A design review of a helical minibinder against inorganic pyrophosphatase

The starting design is a 72-residue minibinder that lays two helices against inorganic pyrophosphatase from Propionibacterium freudenreichii. All structures and binding effects described here are model predictions, not experimental findings.

Target sequence: MGDKGFNTSFEGPLFRELLSRPVRLDRPKGSRHPRFPSIVYPVDYGYVDLKSVDGEGLDVFVGTLPEHRVTGVILCLDLMKQELEPKVLISCTSEEIGIVRNFLEQELHMLVWSSSDAA

Starting design: MKKELREFIIEIAENTIESDLYYEKIVKQYENGEISEEDLKKARKEYRLANKLKRKIGIKAARKLIKANRKQ

This is the structural model for those sequences.
Amino acid sequence: MGDKGFNTSFEGPLFRELLSRPVRLDRPKGSRHPRFPSIVYPVDYGYVDLKSVDGEGLDVFVGTLPEHRVTGVILCLDLMKQELEPKVLISCTSEEIGIVRNFLEQELHMLVWSSSDAA
Amino acid sequence: MKKELREFIIEIAENTIESDLYYEKIVKQYENGEISEEDLKKARKEYRLANKLKRKIGIKAARKLIKANRKQ
Repeated sequence: MGDKGFNTSFEGPLFRELLSRPVRLDRPKGSRHPRFPSIVYPVDYGYVDLKSVDGEGLDVFVGTLPEHRVTGVILCLDLMKQELEPKVLISCTSEEIGIVRNFLEQELHMLVWSSSDAA
Repeated sequence: MKKELREFIIEIAENTIESDLYYEKIVKQYENGEISEEDLKKARKEYRLANKLKRKIGIKAARKLIKANRKQ
């Protein structure tokens, strides 16, 4: 099939397999952070039920587009662990991607890199 | 350069998915009696070590790509 950039970015078999799995939204939009109650999740947040050895699942944000597809990825650097952790953006509009990126960087104080970054 | 950073971000997500799927397959093989409990323990240990190393290498590579993208 074609190798055009936008057609192959998030449409590969690994993302399709991720999308086939249940999503569990343990931090829905409007819910508060368990340790910092002034922090409110601006987009549905949870994980895909893809059981890793550590039992954590793969973190996702779920937006409001009608189609169930991956629309972005954000890498987050957890400064305590010094590890990169991907968060997959499912059905997020461009506006929602920006909202999530800003939330992670400004409110959760993470170092982040988005697949949508122009700079 | 921005294309390379975007491709790196996507690759890390894909590698994470692939690693979790591989581990899930190993667990199913054990549950089906295809490998021993000792084989599962060995695979689990190797998986944890590989993921820890991959994450650390990924941070180093990300910082290098970001420096290159900024045009010192």

The binder's first helix runs across a hydrophobic surface that includes the target's Leu14, Phe15, Leu18, Val73, Leu75 and Trp113, then reaches the target loop from Leu50 to Asp54. The second helix meets the same loop and the target's strands around Leu77 and Leu84. Each step mutates the best design so far and is compared with it, and only mutations from a step that improves on it are carried forward.

The first step makes Ile12Leu and Glu24Ala. Binder Ile12 rests on target Leu75, and binder Glu24 forms a salt bridge with target Arg21. With these mutations, the binder is predicted to bind far less tightly. Leu12 only grazes target Leu84, Ala24 touches target Leu50, and the pose shifts. Losing both the Leu75 packing and the charge pair probably unseats the helix.

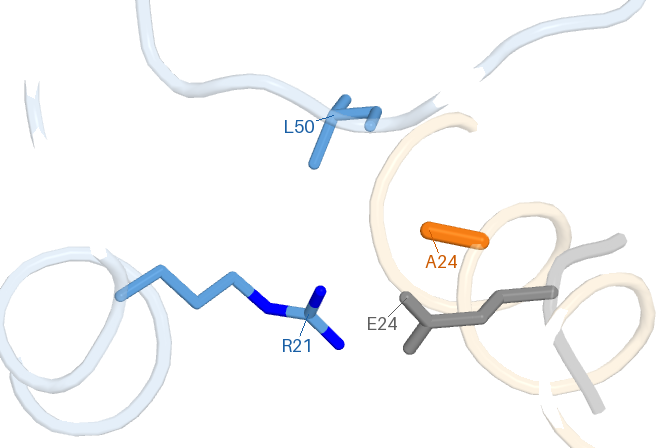
Glu24Ala beside target Arg21 and Leu50, with the old side chain gray, the new one orange and target residues blue. Only one of the repeated predictions is pictured each time, with dashes for its possible hydrogen bonds; only those that persist from model to model count as bonds in the text.

Next come Leu21Glu and Ile59Lys. Binder Leu21 lies against target Glu17, and binder Ile59 against target Leu77, Gln82, Glu83 and Leu84. Predicted binding worsens sharply, and the binder no longer has a reliable placement. Either mutation could be responsible, since one puts an acid beside an acid and the other puts a charge among leucines.

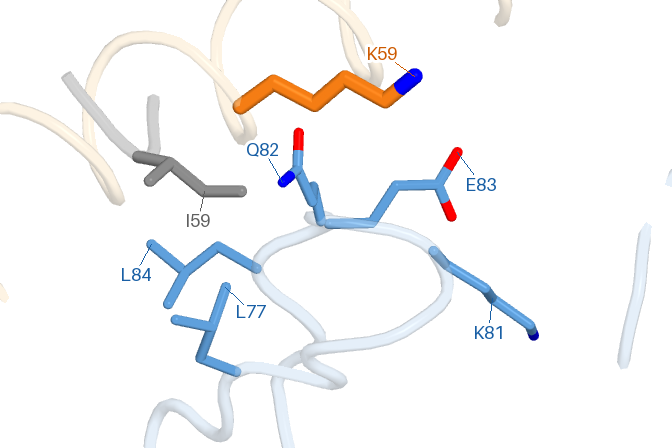
Ile59Lys with target Leu77, Gln82, Glu83 and Leu84.

Tyr23Trp and Tyr47Trp enlarge two binder rings that both touch target Val53, with Tyr23 also reaching target Ser52. If they are made, the binder is expected to bind better, and both are carried forward. The tryptophans keep the same partners, while binder Asp20 gains target Lys51. Larger, less polar rings may cover the loop better, though the contacts say little about why.

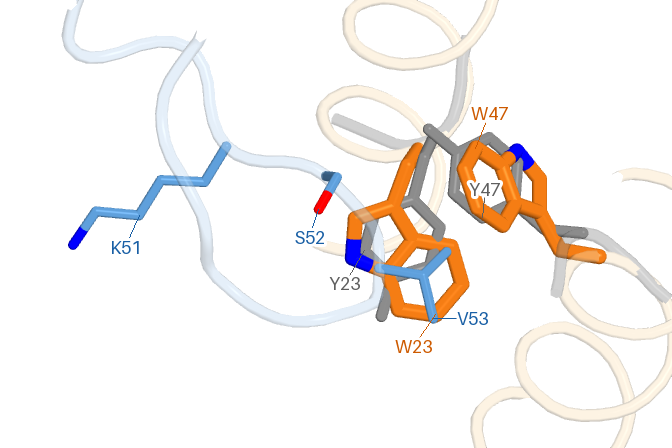
Tyr23Trp and Tyr47Trp with target Lys51, Ser52 and Val53.

The following step pairs Arg6Trp with Leu21Tyr. Binder Arg6 hydrogen-bonds to target Ser9 and touches target Ser115, while binder Leu21 now meets target Glu17 and Leu50. With this pair, the modelled binder holds on about as tightly. Trp6 spreads over the target's Thr8, Phe10, Ser115 and Ala118, and Tyr21 keeps only target Glu17. The added packing may offset the lost hydrogen bond.

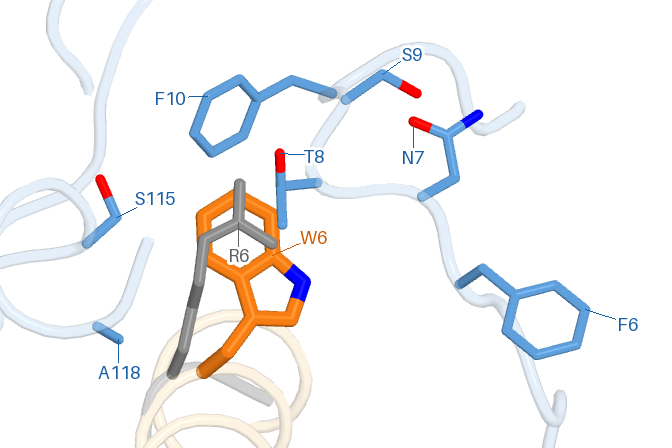
Arg6Trp with target Thr8, Ser9, Phe10, Ser115 and Ala118.

Ile12Val, Glu24Lys, Arg63Tyr and Ile66Leu arrive together. The original side chains, in order, touch target Leu75, pair with target Arg21, brush target Leu79 and Gln82, and rest on target Trp113. Computed binding worsens. Val12 and Leu66 keep their partners, and Tyr63 finds none. Lys24 pairs with target Asp49 but sits close to the positive Arg21, and that repulsion may explain why binder Trp23 and Trp47 lose contacts with the loop.

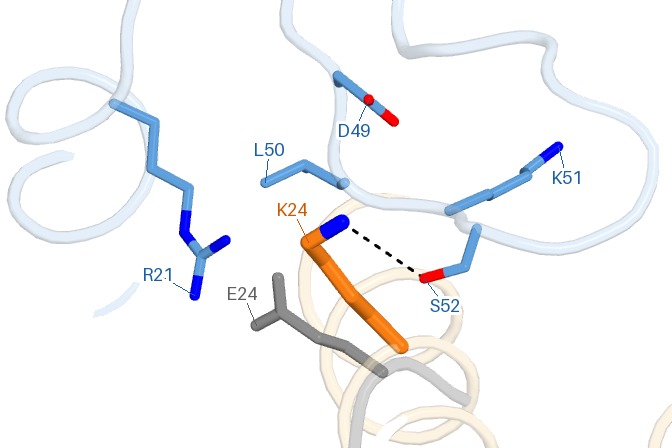
Glu24Lys with target Arg21, Asp49, Leu50 and Lys51.

Leu21Phe and Ile59Val enlarge the side chain on target Glu17 and Leu50 and shrink the one on target Leu77, Gln82 and Leu84. If both are made, the binder is predicted to bind worse. Phe21 adds target Leu18 and Arg21, but Val59 hardly reaches its partners. The shorter side chain is the likelier cost, as it leaves a hydrophobic patch poorly covered.

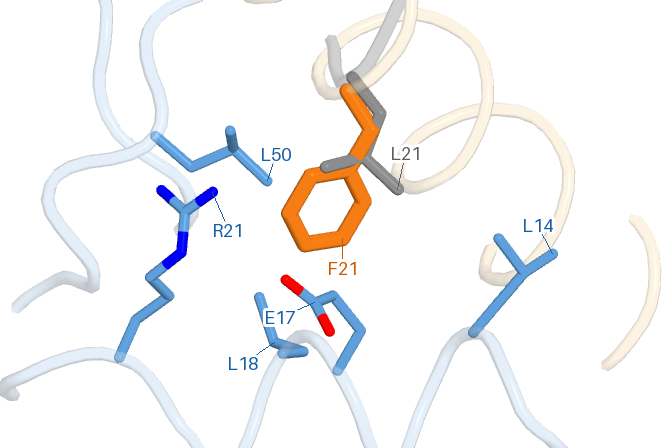
Leu21Phe with target Glu17, Leu18, Arg21 and Leu50.

Trp23Phe and Trp47Phe return to the rings on target Val53, of which Trp23 also touches target Ser52. With the phenylalanines, modelled binding is about as tight. Both still cover Val53, although the Ser52 contact goes. This suggests that the loop needs nonpolar cover more than it needs tryptophan itself.

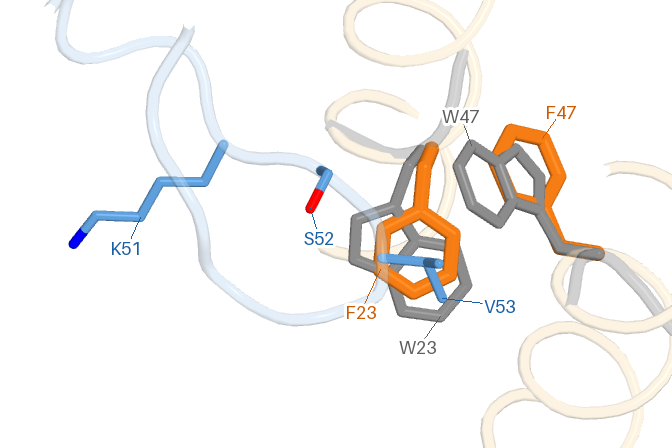
Trp23Phe and Trp47Phe with target Lys51, Ser52 and Val53.

Another step combines Phe8Ile, Glu18His, Leu21Tyr and Trp23Tyr. Binder Phe8 touches target Leu75, Glu18 touches target Leu14, Leu21 meets target Glu17 and Leu50, and Trp23 covers target Ser52 and Val53. Predicted binding worsens. Tyr21 adds Leu14, but His18 only skims it, and Ile8 and Tyr23 make no lasting contact. Lost packing at positions 8 and 23 is a plausible cause.

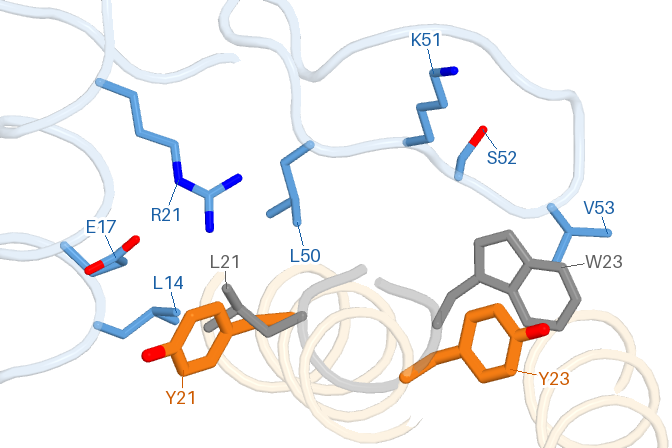
Leu21Tyr and Trp23Tyr with target Leu14, Glu17, Leu50, Ser52 and Val53.

Lys2Tyr, Ile10His, Ala13Ser and Glu14Ser all lie in the first helix. Binder Lys2 touches target Ala118. The other three surround target Phe15, with Ile10 also on target Phe10, Ala13 on target Val73 and Glu14 on target Leu14. If these are made, the binder is expected to bind far worse. No dependable pose emerges, probably because the new polar groups would have to be buried against hydrophobic side chains.

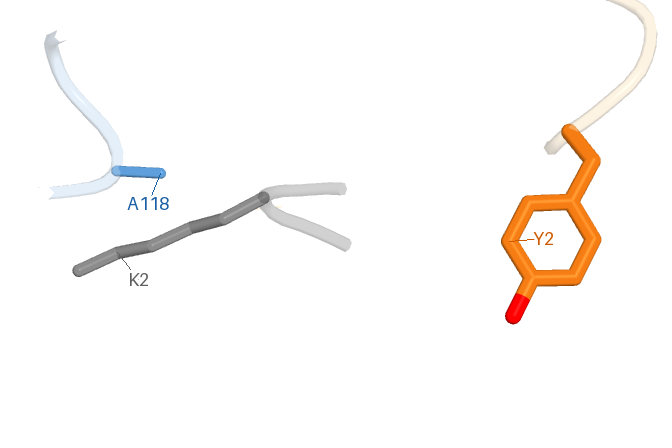
Lys2Tyr near target Ala118, with the variant overlaid on the earlier design's pose.

Glu18Arg and Leu21Ile alter the residue on target Leu14 and the one on target Glu17 and Leu50. With them, the binder is predicted to bind about as tightly. Both keep their partners. Reversing the charge at position 18 without evident cost suggests that its contact does not depend on charge.

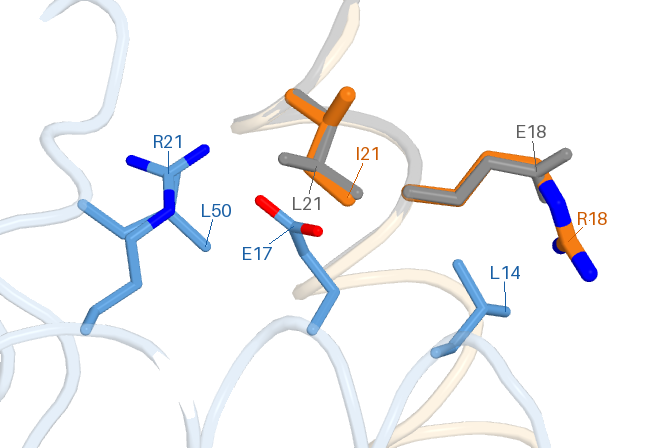
Leu21Ile and Glu18Arg with target Leu14, Glu17, Arg21 and Leu50.

Glu24Leu and Arg48Asn replace the binder's salt-bridge partners for target Arg21 and Asp54, with Arg48 also lying on target Val53. Computed binding worsens. Leu24 makes only glancing contacts, Asn48 has no stable partner, and binder Asp20 and Trp23 lose target Ser52. The charge pairs seem to help hold this end of the binder against the loop.

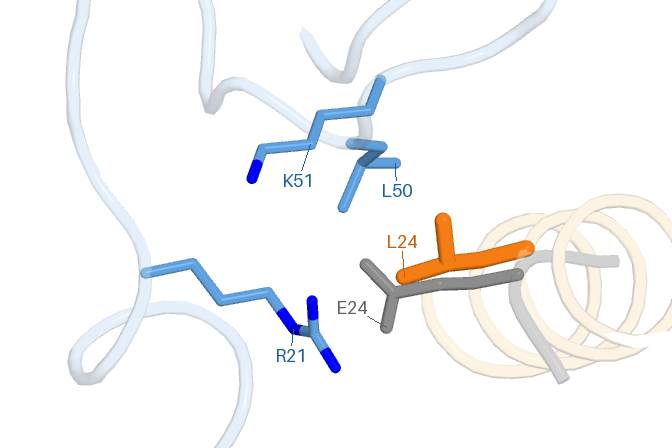
Glu24Leu with target Arg21, Leu50 and Lys51.

Trp47Leu and Arg55Lys change the ring on target Val53 and an arginine that by now only brushes target Glu83. If they are made, the binder is expected to bind better, and both are kept. Leu47 stays on Val53, and Lys55 grazes target Leu84. Elsewhere, binder Thr16 gains target Leu58 and binder Ala62 gains target Trp113. The helices may settle closer, but the mutated residues' own contacts do not explain the gain.

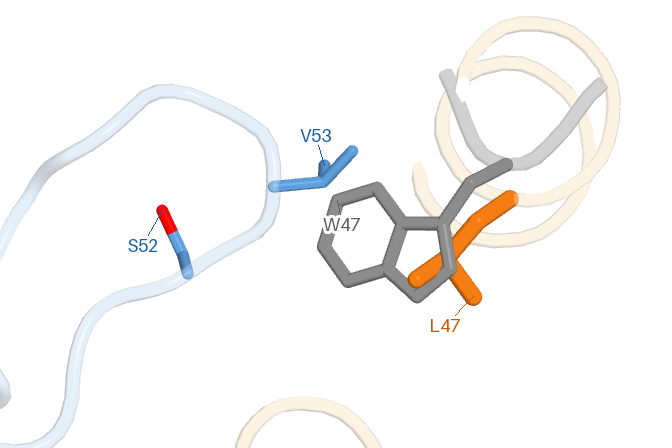
Trp47Leu with target Ser52 and Val53.

Glu14Ala and Ile17Arg affect two binder residues on target Leu14 and Phe15, with Ile17 also reaching target Leu18. With this pair, the modelled binder binds far less tightly and has no trustworthy pose. Arginine is the likelier cause, because it brings a charge into a hydrophobic cluster, though the alanine is not tested separately.

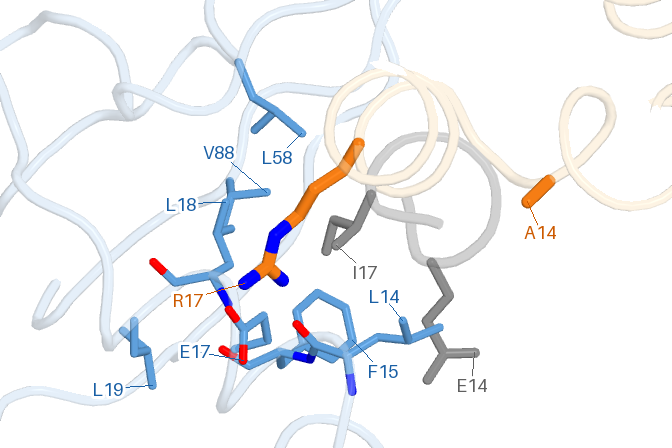
Ile17Arg and Glu14Ala near target Leu14, Phe15 and Leu18, overlaid on the earlier design's pose.

Next are Ile9Trp, Glu14Trp, Arg44Val and Arg63Ile. Binder Ile9 nestles among the target's Val73, Leu75, Trp113, Ser114 and Ser115. Binder Glu14 touches target Leu14 and Phe15, Arg44 touches target Val53, and Arg63 skims target Leu77, Leu79 and Leu111. Predicted binding worsens greatly, leaving the binder's position uncertain. Tryptophan may be too bulky for the enclosed site at position 9, but the other mutations could contribute.

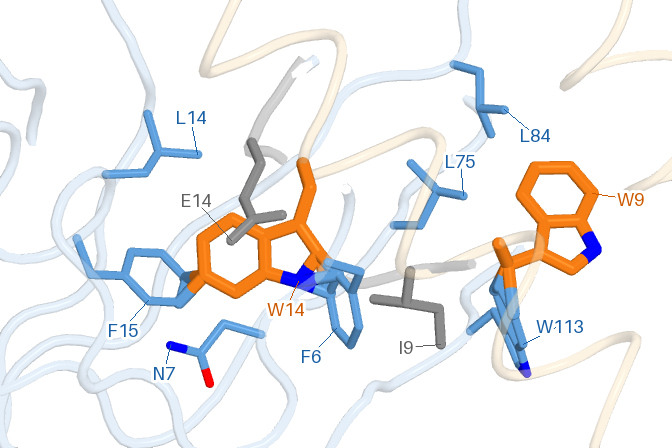
Ile9Trp and Glu14Trp with target Leu14, Phe15, Leu75 and Trp113.

Glu18Ala and Arg63Lys revisit the contact with target Leu14 and the faint contacts around target Leu77. If both are made, the binder is expected to bind about equally well. Ala18 still touches Leu14, and Lys63 brushes target Gln82. Neither long side chain seems essential.

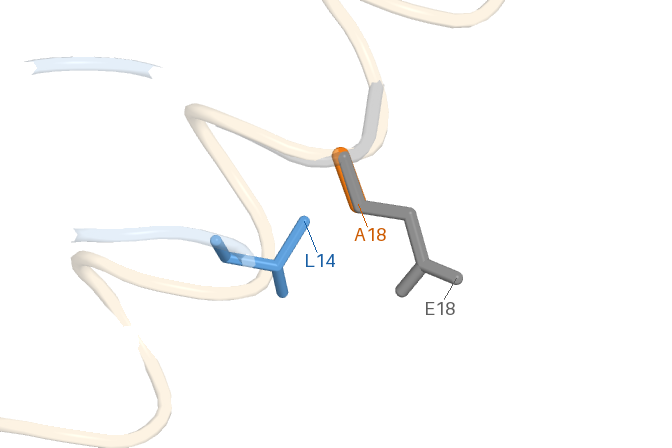
Glu18Ala with target Leu14.

Arg6Thr, Ile17Leu, Lys55Leu and Ala62Val follow. Binder Arg6 now hydrogen-bonds to target Ser9 and the backbone of target Thr8, and touches target Ser115 and Ala118. Binder Ile17 sits on target Leu14, Phe15 and Leu18, Lys55 grazes target Leu84, and Ala62 touches target Trp113. With these mutations, the binder is predicted to bind less tightly. Thr6 retains only Ser115, hydrogen-bonding to its backbone. Leu17 adds target Leu58, Leu55 meets target Glu83 and Leu84, and Val62 stays on Trp113. The shorter reach at position 6 may matter, but the contacts give no clear explanation.

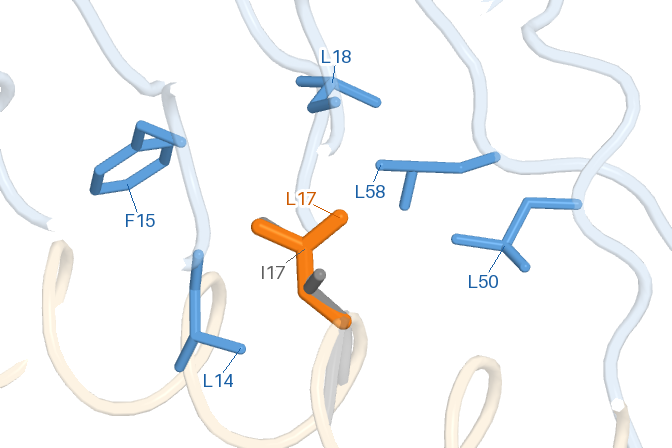
Ile17Leu with target Leu14, Phe15, Leu18 and Leu58.

Leu5Asp and Ile17Lys replace a light touch on target Trp113 and the residue in the target's Leu14, Phe15 and Leu18 cluster. Computed binding worsens severely, with no credible pose. As with arginine, burying a charge at position 17 is the probable cause, although Asp5 may add to it.

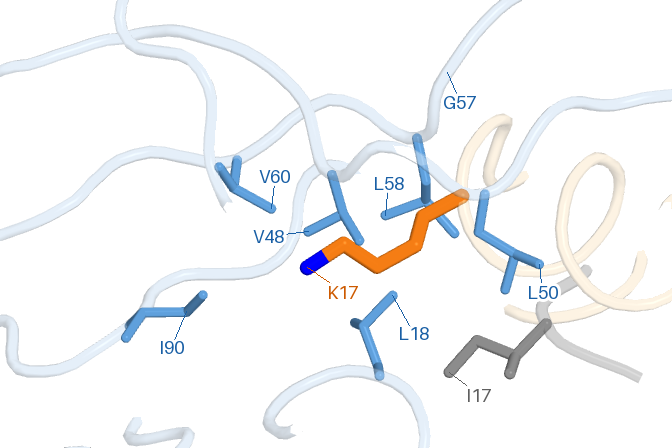
Ile17Lys near target Leu18, Leu50 and Leu58, overlaid on the earlier design's pose.

Lys2Leu, Asp20Met, Glu31Lys and Ala62Phe are made together. Binder Lys2 touches target Ala118, Asp20 lies along target Leu50, Lys51 and Ser52, Glu31 has no regular partner, and Ala62 touches target Trp113. If these are made, the binder is expected to bind better, and all are kept. Met20 extends to target Leu58, and Phe62 spans target Leu75, Leu84 and Trp113. Leu2 only grazes target Ala119, and Lys31 stays clear. The added hydrophobic packing at positions 20 and 62 is the likely source of the gain, though neither is isolated.

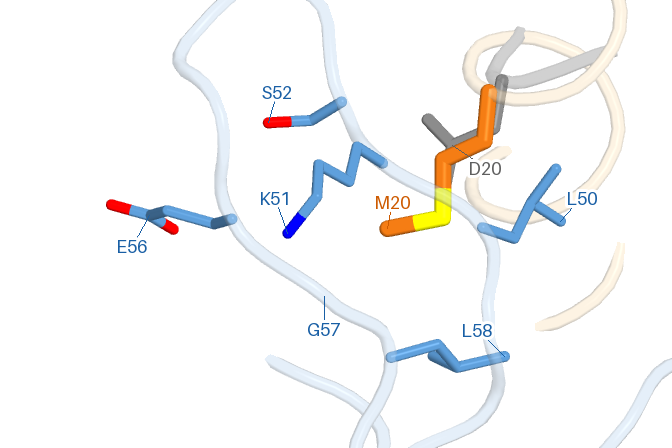
Asp20Met with target Leu50, Lys51, Ser52 and Leu58.

That design is the overall best, with a confidently modelled interface and far better predicted binding than the start. It carries Lys2Leu, Asp20Met, Tyr23Trp, Glu31Lys, Tyr47Leu, Arg55Lys and Ala62Phe.

Final design: MLKELREFIIEIAENTIESMLYWEKIVKQYKNGEISEEDLKKARKELRLANKLKKKIGIKAFRKLIKANRKQ

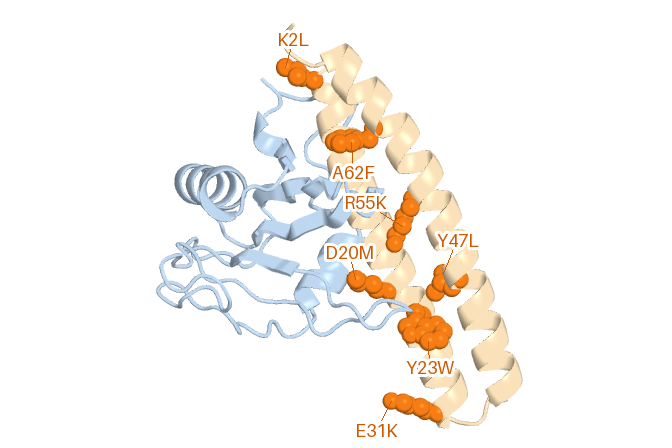
The whole final complex, with the target pale blue, the binder pale orange and side chains that differ from the start as orange spheres.

The predictions favor a continuous hydrophobic face on the binder's first helix. Phe8, Ile9 and Ile12 cover the area around target Leu75, while Ile10, Ala13 and Ile17 surround target Phe15. From the second helix, Ile59 and Phe62 extend that cover over the target's Leu77, Leu84 and Trp113. Along the target loop, the predictions favor methionine at binder position 20, tryptophan or phenylalanine at 23 and leucine at 47. They also favor keeping binder Glu24 opposite target Arg21 and binder Arg48 opposite target Asp54. Binder position 18 appears tolerant, and 21 accepts leucine or isoleucine.

Because every step combines mutations, the cautions about single positions are inferences. The predictions argue against a charge at binder position 17, polar groups at 10 and 13, a bulky ring at 9, a short or charged side chain at 59, and giving up the acid at 24.